# Fitting an antibody to a helical face of a DsrH/TusB protein

The chemical problem at this site was to cover hydrophobic side chains that lay among charged ones, many of them acidic, without leaving polar groups buried and unpaired. The target was a DsrH/TusB family sulfur metabolism protein from an unclassified Psychrosphaera, and the binder was an antibody Fv. All structures and outcomes described here were computed, and none came from measured binding.

Target sequence: MTTTNSLHILFTSDQWNNVKQLLSSGDKVVFTQDAVYRLPTIKPIDNISFFARELDCSARHIRENEHFEMINDLQWVEFCESANNILSW

Starting heavy-chain and light-chain variable domains: VH: EVQLVESGGGLVQPGGSLRLSCAASGFTARISFAHWVRQAPGKGLEWVASILFNGRLTYYADSVKGRFTISADTSKNTAYLQMNSLRAEDTAVYYCARSGYDDDSGVIFFPQYWGQGTLVTVSS VL: DIQMTQSPSSLSASVGDRVTITCRASQSIYNSLAWYQQKPGKAPKLLIYSASSLQSGVPSRFSGSRSGTDFTLTISSLQPEDFATYYCQQADITLQTSTFGQGTKVEIK

The two are predicted to dock like this:
């Protein structure tokens, strides 16, 4: 069975609405850089996993909440290794 | 003990091509990056390209995008830099480097292990 | 692109002196900065990563610090073997680019 899960990496805060329209069940979304400013307003989506780069959140004073998980750079690389597709925004 | 051995440098005319290799031994980290950093004679260090060793992430300096391609062969623990459309300003010692795996994510992308460099001269 | 402005370009100092070298990033890079030492004819050697973390095997006289976008490498008591050129490097896995400062040559009187 071929896995089709995609990893979506956001670098800016203005791409979330575009990414949201392309999500498929099992996809992961990682907010990095200025994209982390979207995290206070994001709502859960069934079967979609939300993550944020820990260093970017720390630099921008973004607090963790129940809707996403902070990840370090090793976890980031592991996500990139395991994803079928990587989409940068 | 980690050892990196570069090869493939030499003299080439403008517009020509070279392929650099960087073979690693003693480097067994599951997750690692390879890097190419160059230094023109009498000048400072310039980052050129980086690759996650499985090939999933590649990064290039603007000055080389479209002309250089970084690649890796995990079975040979070897990274490559294919350099096309070479220009005089590409003349430099080219260092390869590897980032090691550890628990501090800040080290995973910074070059920790370095080869001794290979000279590329682009001259008519 | 992020520019790294390193200063001074060179300095002369005596054994035992306290030496400081600075890098300024053109935008926030948080702690995504490393310091390297390069001796003539040799490859660079990593000294400091993540702005202030000392690499294994590096003498404790080397330290790094950050204040906003300003980064400092300090050698608390210069030794003869510290004659070298020092570079800062911005490297953030998400920025798709990396940048070295132009270097600081430290000459021992």
């Amino acid at each position: 069975m071929t896995t089709t899960n995609s990893l979506h990496i956001l670098f800016t805060s203005d791409q979330w609405n575009n990414v949201k329209q392309l999500l498929s069940s099992g996809d992961k979304v990682v907010f990095t850089q200025d994209a982390v400013y979207r995290l206070p307003t994001i709502k859960p989506i069934d079967n979609i996993s939300f993550f944020a780069r820990e260093l970017d959140c720390s630099a921008r004073h973004i607090r963790e909440n129940e809707h996403f998980e902070m990840i370090n750079d090793l976890q980031w690389v592991e996500f990139c290794e395991s994803a079928n597709n990587i989409l940068s925004w | 003990e980690v050892q990196l051995v570069e090869s493939g440098g030499g003299l080439v005319q403008p517009g020509g091509s070279l392929r650099l290799s960087c073979a690693a031994s003693g480097f067994t980290a599951r997750i690692s990056f390879a890097h190419w950093v160059r230094q023109a004679p009498g000048k400072g260090l310039e980052w050129v390209a980086s690759i996650l060793f499985n090939g999933r992430l590649t990064y290039y300096a603007d000055s080389v995008k479209g002309r250089f391609t970084i690649s890796a062969d995990t079975s040979k623990n070897t990274a490559y830099l294919q350099m096309n459309s070479l220009r005089a300003e590409d003349t430099a010692v080219y260092y390869c480097a590897r980032s090691g795996y550890d628990d501090d994510s800040g080290v995973i992308f910074f070059p920790q292990y370095w080869g001794q460099g290979t000279l590329v001269t682009v001259s008519s | 692109d992020i520019q790294m402005t390193q200063s001074p370009s060179s300095l002369s100092a005596s054994v035992g002196d306290r030496v400081t070298i600075t890098c300024r990033a053109s935008q926030s890079i948080y702690n995504s900065l490393a310091w390297y030492q390069q001796k003539p004819g040799k490859a660079p050697k990593l000294l400091i990563y993540s702005a202030s973390s000392l690499q294994s095997g590096v003498p404790s006289r080397f330290s790094g610090s950050r204040s906003g976008t300003d980064f400092t490498l300090t050698i608390s008591s210069l030794q003869p073997e510290d004659f070298a050129t020092y570079y800062c490097q911005q490297a953030d896995i998400t920025l798709q680019t990396s940048t070295f400062g132009q270097g600081t040559k430290v000459e021992i009187k």

Residues were numbered sequentially along each chain, not by an antibody convention. Initially, the heavy-chain loops covered the target helix bearing L74, V77, E78 and E81, while the light-chain CDR3 reached target R53 and W76. Each mutant was made from the current lead, at first the starting antibody, and compared with it.

## The loops around the target helix

Heavy-chain R30I with light-chain I93G was predicted to bind far more weakly. R30, in CDR1, had formed a salt bridge with target E78, and I93, in CDR3, had rested against target D73 and W76. The mutant could not be placed reliably, so the effects of losing a charge and losing a hydrophobic side chain could not be separated.

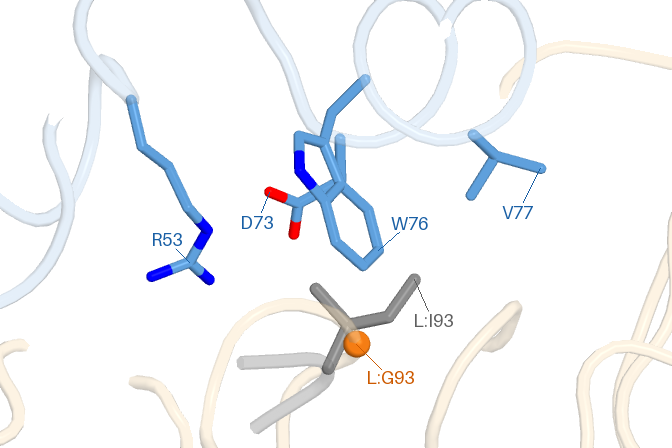
Light-chain I93G near target R53, D73, W76 and V77, with the old side chain in gray, the new in orange and target residues in blue. In every panel, a dashed line is a polar contact in that particular model; some don't hold up in repeat predictions, and the text doesn't count them.

Heavy-chain R56W/S105D was also computed to be strongly unfavorable. R56, in CDR2, had hydrogen-bonded to the backbone of target E81 and A83, whereas S105, in CDR3, had no consistent partner. No dependable binding mode emerged. A rigid indole might have missed the backbone carbonyls, or the added carboxylate might have been repelled by the acidic surface.

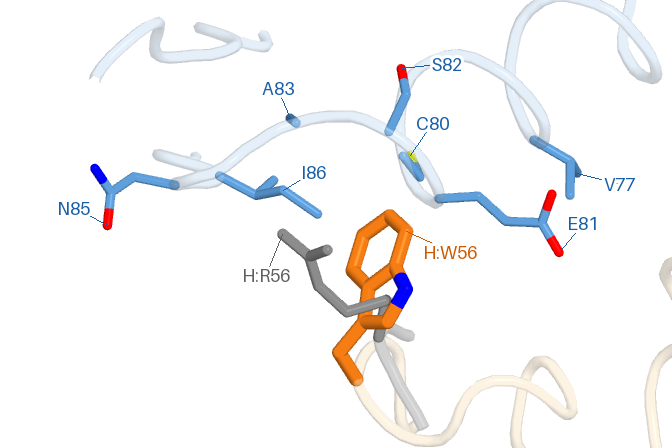
Heavy-chain R56W, laid onto the earlier pose, near target C80, E81, A83 and I86.

At the same positions, heavy-chain R56K/S105P gave a predicted gain and became the current lead. Lysine preserved the backbone hydrogen bonds and additionally touched target I86, while proline met target N72 and L74. A flexible cation and a small nonpolar ring plausibly suited these surroundings, although neither could be credited alone.

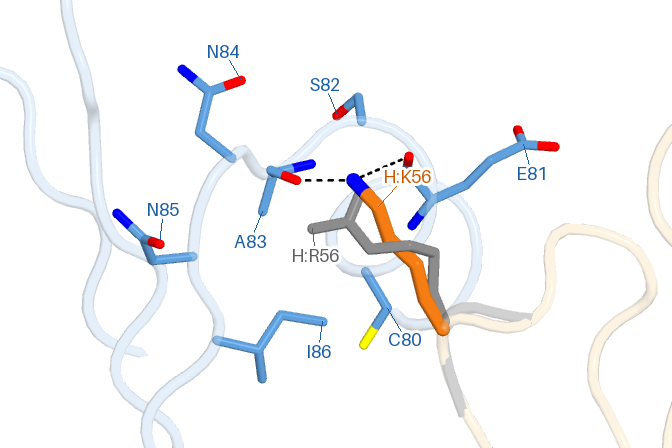
Heavy-chain R56K beside target C80, E81, A83 and I86.

Combining heavy-chain I108H with light-chain I93L produced an expected weaker binder. These CDR3 isoleucines had covered target L74 and V77, and target W76, respectively. Neither replacement held a contact, and the antibody shifted on the target. Greater polarity at the first position or altered branching at the second could have disturbed the hydrophobic fit.

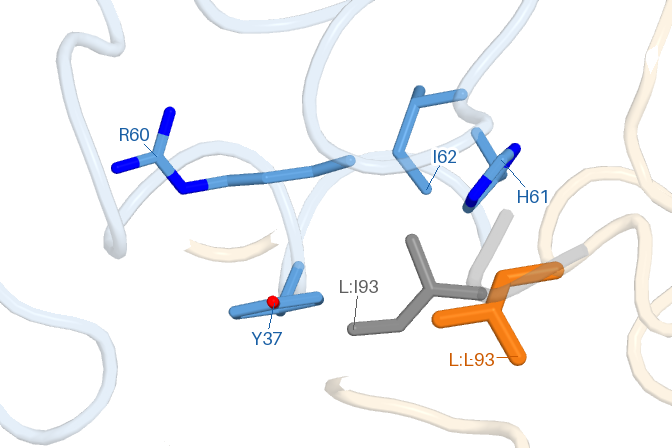
Light-chain I93L, with the old binder laid onto the new pose, near target Y37, R60, H61 and I62.

The single mutation heavy-chain L57Y made binding much less likely, by the model. This CDR2 leucine had lain against target W76 and C80. The tyrosine mutant had no trustworthy pose, leaving open whether the ring or its hydroxyl was poorly accommodated.

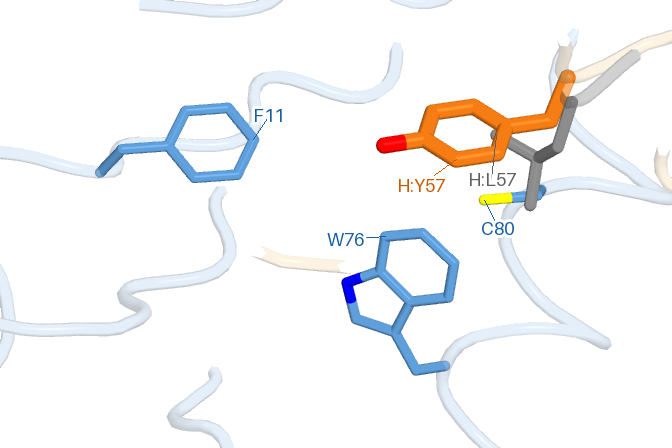
Heavy-chain L57Y near target F11, W76 and C80.

## The interface rim and the CDR3 loops

Heavy-chain P105W left predicted binding essentially unchanged, and proline was retained. Tryptophan kept the contact with target L74 but lost that with N72. Tolerance of such different rings suggested a peripheral position with room to spare.

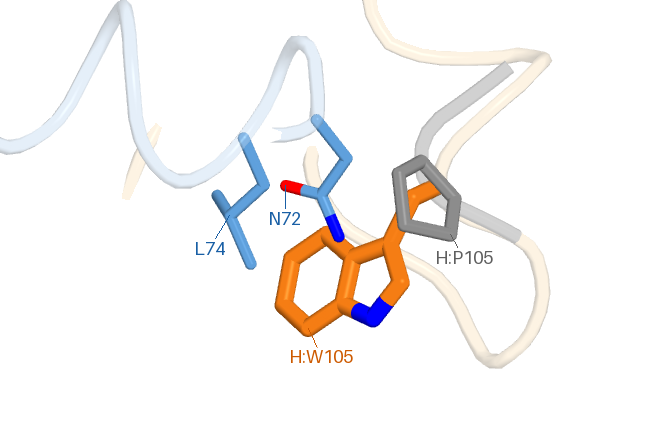
Heavy-chain P105W beside target N72 and L74.

A predicted loss followed heavy-chain Y59K with light-chain D92L. Y59, in CDR2, had only grazed target W76, whereas D92, in CDR3, had formed a salt bridge with target R53 despite lying near the like-charged D56. Neither new residue engaged the target, and the CDR2 contacts rearranged. Loss of the ion pair was a plausible cause, though it was not tested alone.

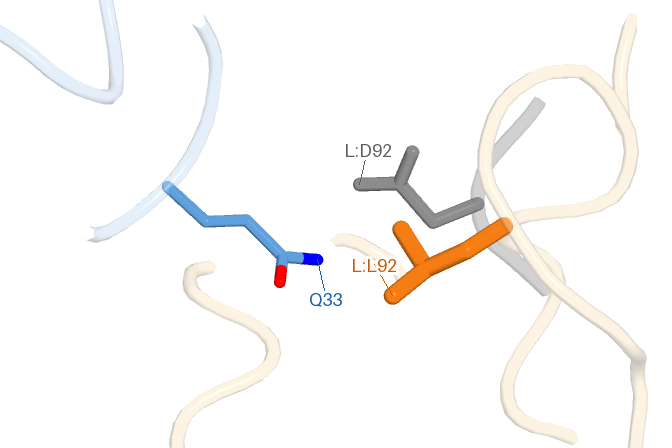
Light-chain D92L, with the old binder laid onto the new pose, near target Q33.

With heavy-chain R30S, binding was expected to be about the same, and the lead stood. Serine gave up the arginine's salt bridges to target E78 and E81 and formed nothing in their place. These ion pairs probably contributed little, as often happens where water competes for charged groups.

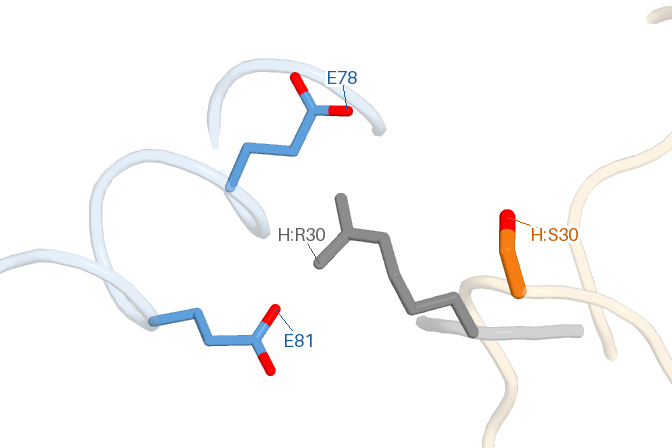
Heavy-chain R30S near target E78 and E81.

Light-chain T94F was predicted to bind more tightly and was carried forward. The CDR3 threonine had hydrogen-bonded to target Q33 and R53 and touched T32, R53 and W76. Phenylalanine surrendered the hydrogen bonds but kept the other contacts and extended to target I71, N72 and D73. Filling this pocket with a nonpolar ring apparently outweighed the polar loss. Light-chain Y30 also gained a hydrogen bond to target D56, and light-chain L95 reached target F11.

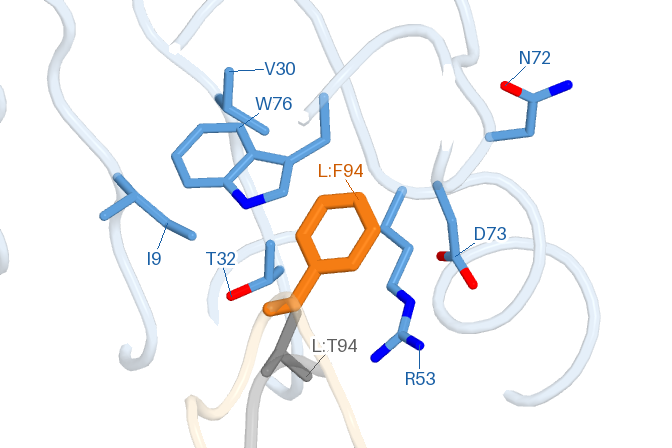
Light-chain T94F among target I9, V30, T32, R53, N72, D73 and W76.

Heavy-chain D102N/I108L, both in CDR3, was computed to be favorable and became the current lead. Leucine lay against target D73 and L74, where isoleucine had touched V77. Position 102 made no persistent contact before or after, although removing its negative charge could have eased the approach to an acidic face. The shares of shape and charge remained unresolved.

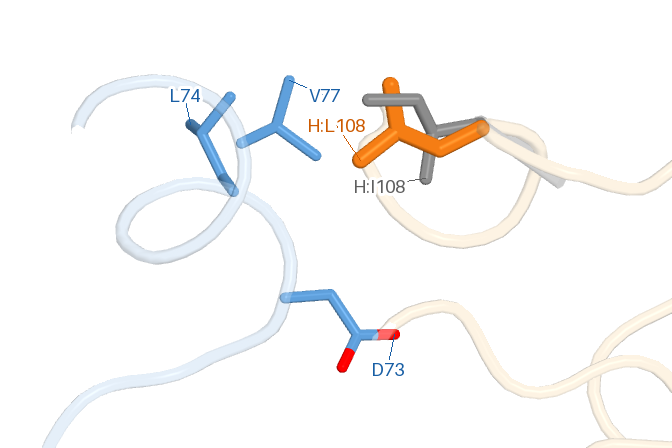
Heavy-chain I108L beside target D73, L74 and V77.

## The surfaces around target W76 and E81

Heavy-chain L57F brought neither a predicted gain nor a loss and was not adopted. Phenylalanine spread from target C80 onto W76 and I86, but the wider contact yielded no evident benefit. Its tolerance hinted that the hydroxyl had been tyrosine's difficulty here, although the two rings were tested in different leads.

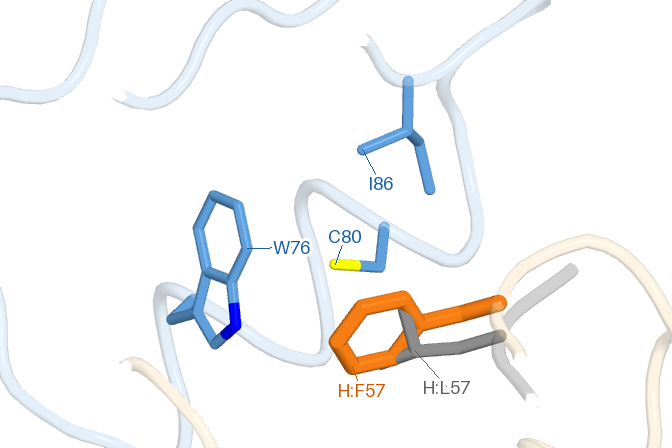
Heavy-chain L57F beside target W76, C80 and I86.

Heavy-chain I31Y/K56S was expected to be a far weaker binder. I31, in CDR1, had touched target V77 and E81, and K56 had supplied the backbone hydrogen bonds to E81 and A83. The model found no convincing arrangement for this mutant. Tyrosine might have crowded the helix, and serine was probably too short to replace lysine.

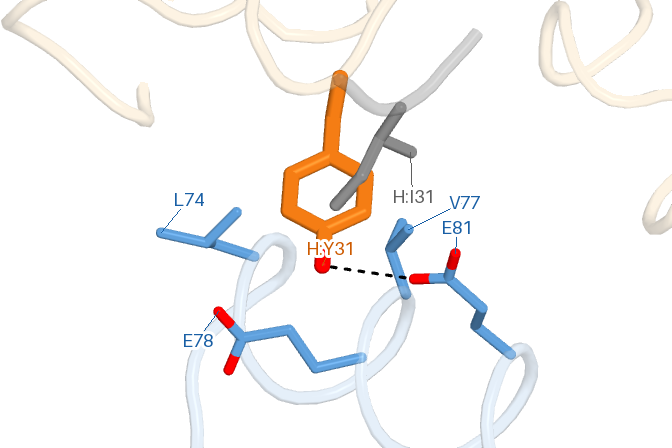
Heavy-chain I31Y near target L74, V77, E78 and E81.

Heavy-chain I31H was more likely to bind, by the model, and took over as the current lead. Histidine retained the contacts with target V77 and E81, added L74, and hydrogen-bonded to E81. Its compact, polar ring seemed suited to this boundary between hydrophobic and acidic residues. Nearby, heavy-chain N54 gained a hydrogen bond to the E81 backbone.

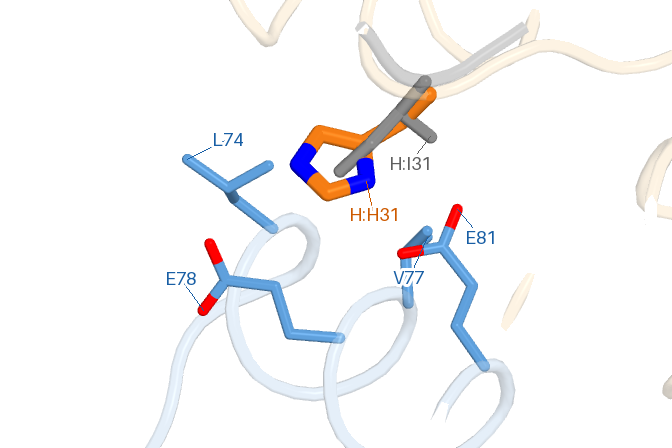
Heavy-chain I31H beside target L74, V77, E78 and E81.

Heavy-chain R30K was computed to be roughly neutral and was set aside. Arginine by then only brushed target E81, and lysine did likewise, consistent with the earlier tolerance of serine.

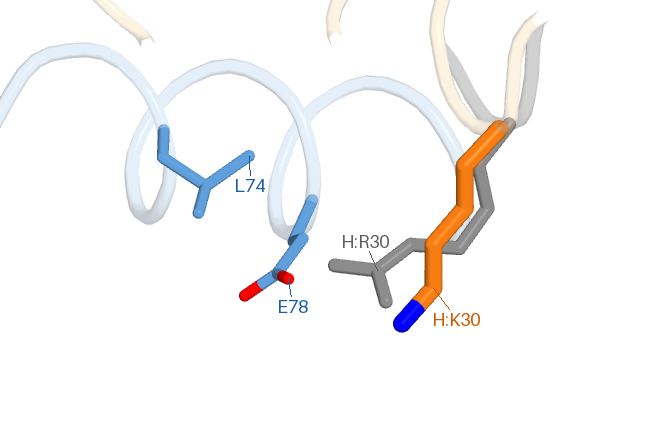
Heavy-chain R30K near target L74 and E78.

Light-chain F94Y caused a large predicted loss. Tyrosine still met target T32, R53 and W76, but lost phenylalanine's contacts with I9, I71, N72 and D73. The neighboring light-chain I93 also lost its backbone hydrogen bond to target W76. The added hydroxyl probably found neither room nor a partner in the nonpolar depth of the pocket, preventing the ring from seating.

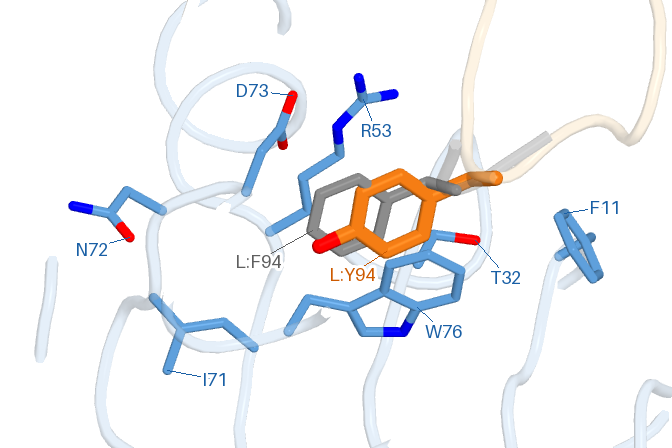
Light-chain F94Y among target F11, T32, R53, I71, N72, D73 and W76.

Heavy-chain H31V/K56S was predicted to bind much more weakly. Valine touched only target V77, giving up L74 and the hydrogen bond to E81. Serine scarcely reached target C80 and lost the backbone hydrogen bonds to E81 and A83. Both mutants containing K56S fared poorly, which implicated the lysine, but each also altered position 31.

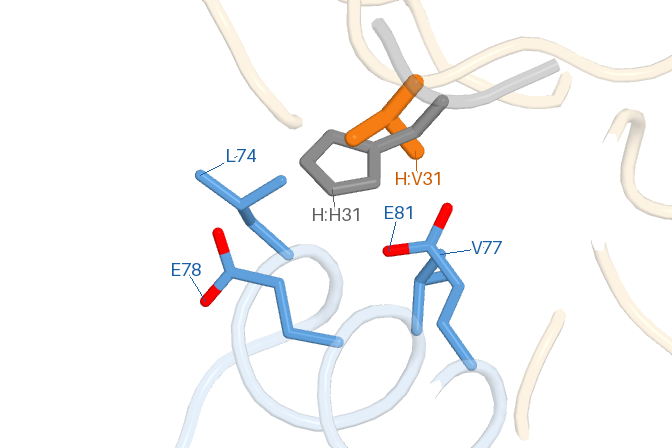
Heavy-chain H31V near target L74, V77, E78 and E81.

## The assembled interface

The best design overall carried heavy-chain I31H/R56K/D102N/S105P/I108L and light-chain T94F. It was predicted to bind far more tightly than the starting antibody, with a confidently modelled interface.

Final sequences: VH: EVQLVESGGGLVQPGGSLRLSCAASGFTARHSFAHWVRQAPGKGLEWVASILFNGKLTYYADSVKGRFTISADTSKNTAYLQMNSLRAEDTAVYYCARSGYNDDPGVLFFPQYWGQGTLVTVSS VL: DIQMTQSPSSLSASVGDRVTITCRASQSIYNSLAWYQQKPGKAPKLLIYSASSLQSGVPSRFSGSRSGTDFTLTISSLQPEDFATYYCQQADIFLQTSTFGQGTKVEIK

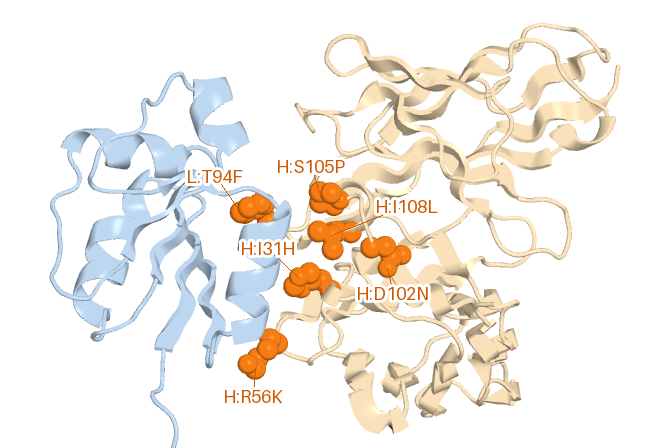
The final complex, with the target in pale blue, the binder in pale orange and the side chains that differ from the start as orange spheres.

The predictions favored a nonpolar aromatic ring at light-chain 94, filling the target pocket lined by I9, T32, I71 and W76. Around target E81, they favored histidine at heavy-chain 31 to bond with the glutamate and a long cationic donor at heavy-chain 56 to reach the backbone. Less directly, paired mutations supported leucine at heavy-chain 108 against target L74, isoleucine at light-chain 93 against target W76, and aspartate at light-chain 92 opposite target R53. Heavy-chain 57 accepted leucine or phenylalanine, and heavy-chain 30 and 105 tolerated some variety. The clearest substitutions to avoid were tyrosine at light-chain 94 or heavy-chain 57 and, less certainly, serine or tryptophan at heavy-chain 56.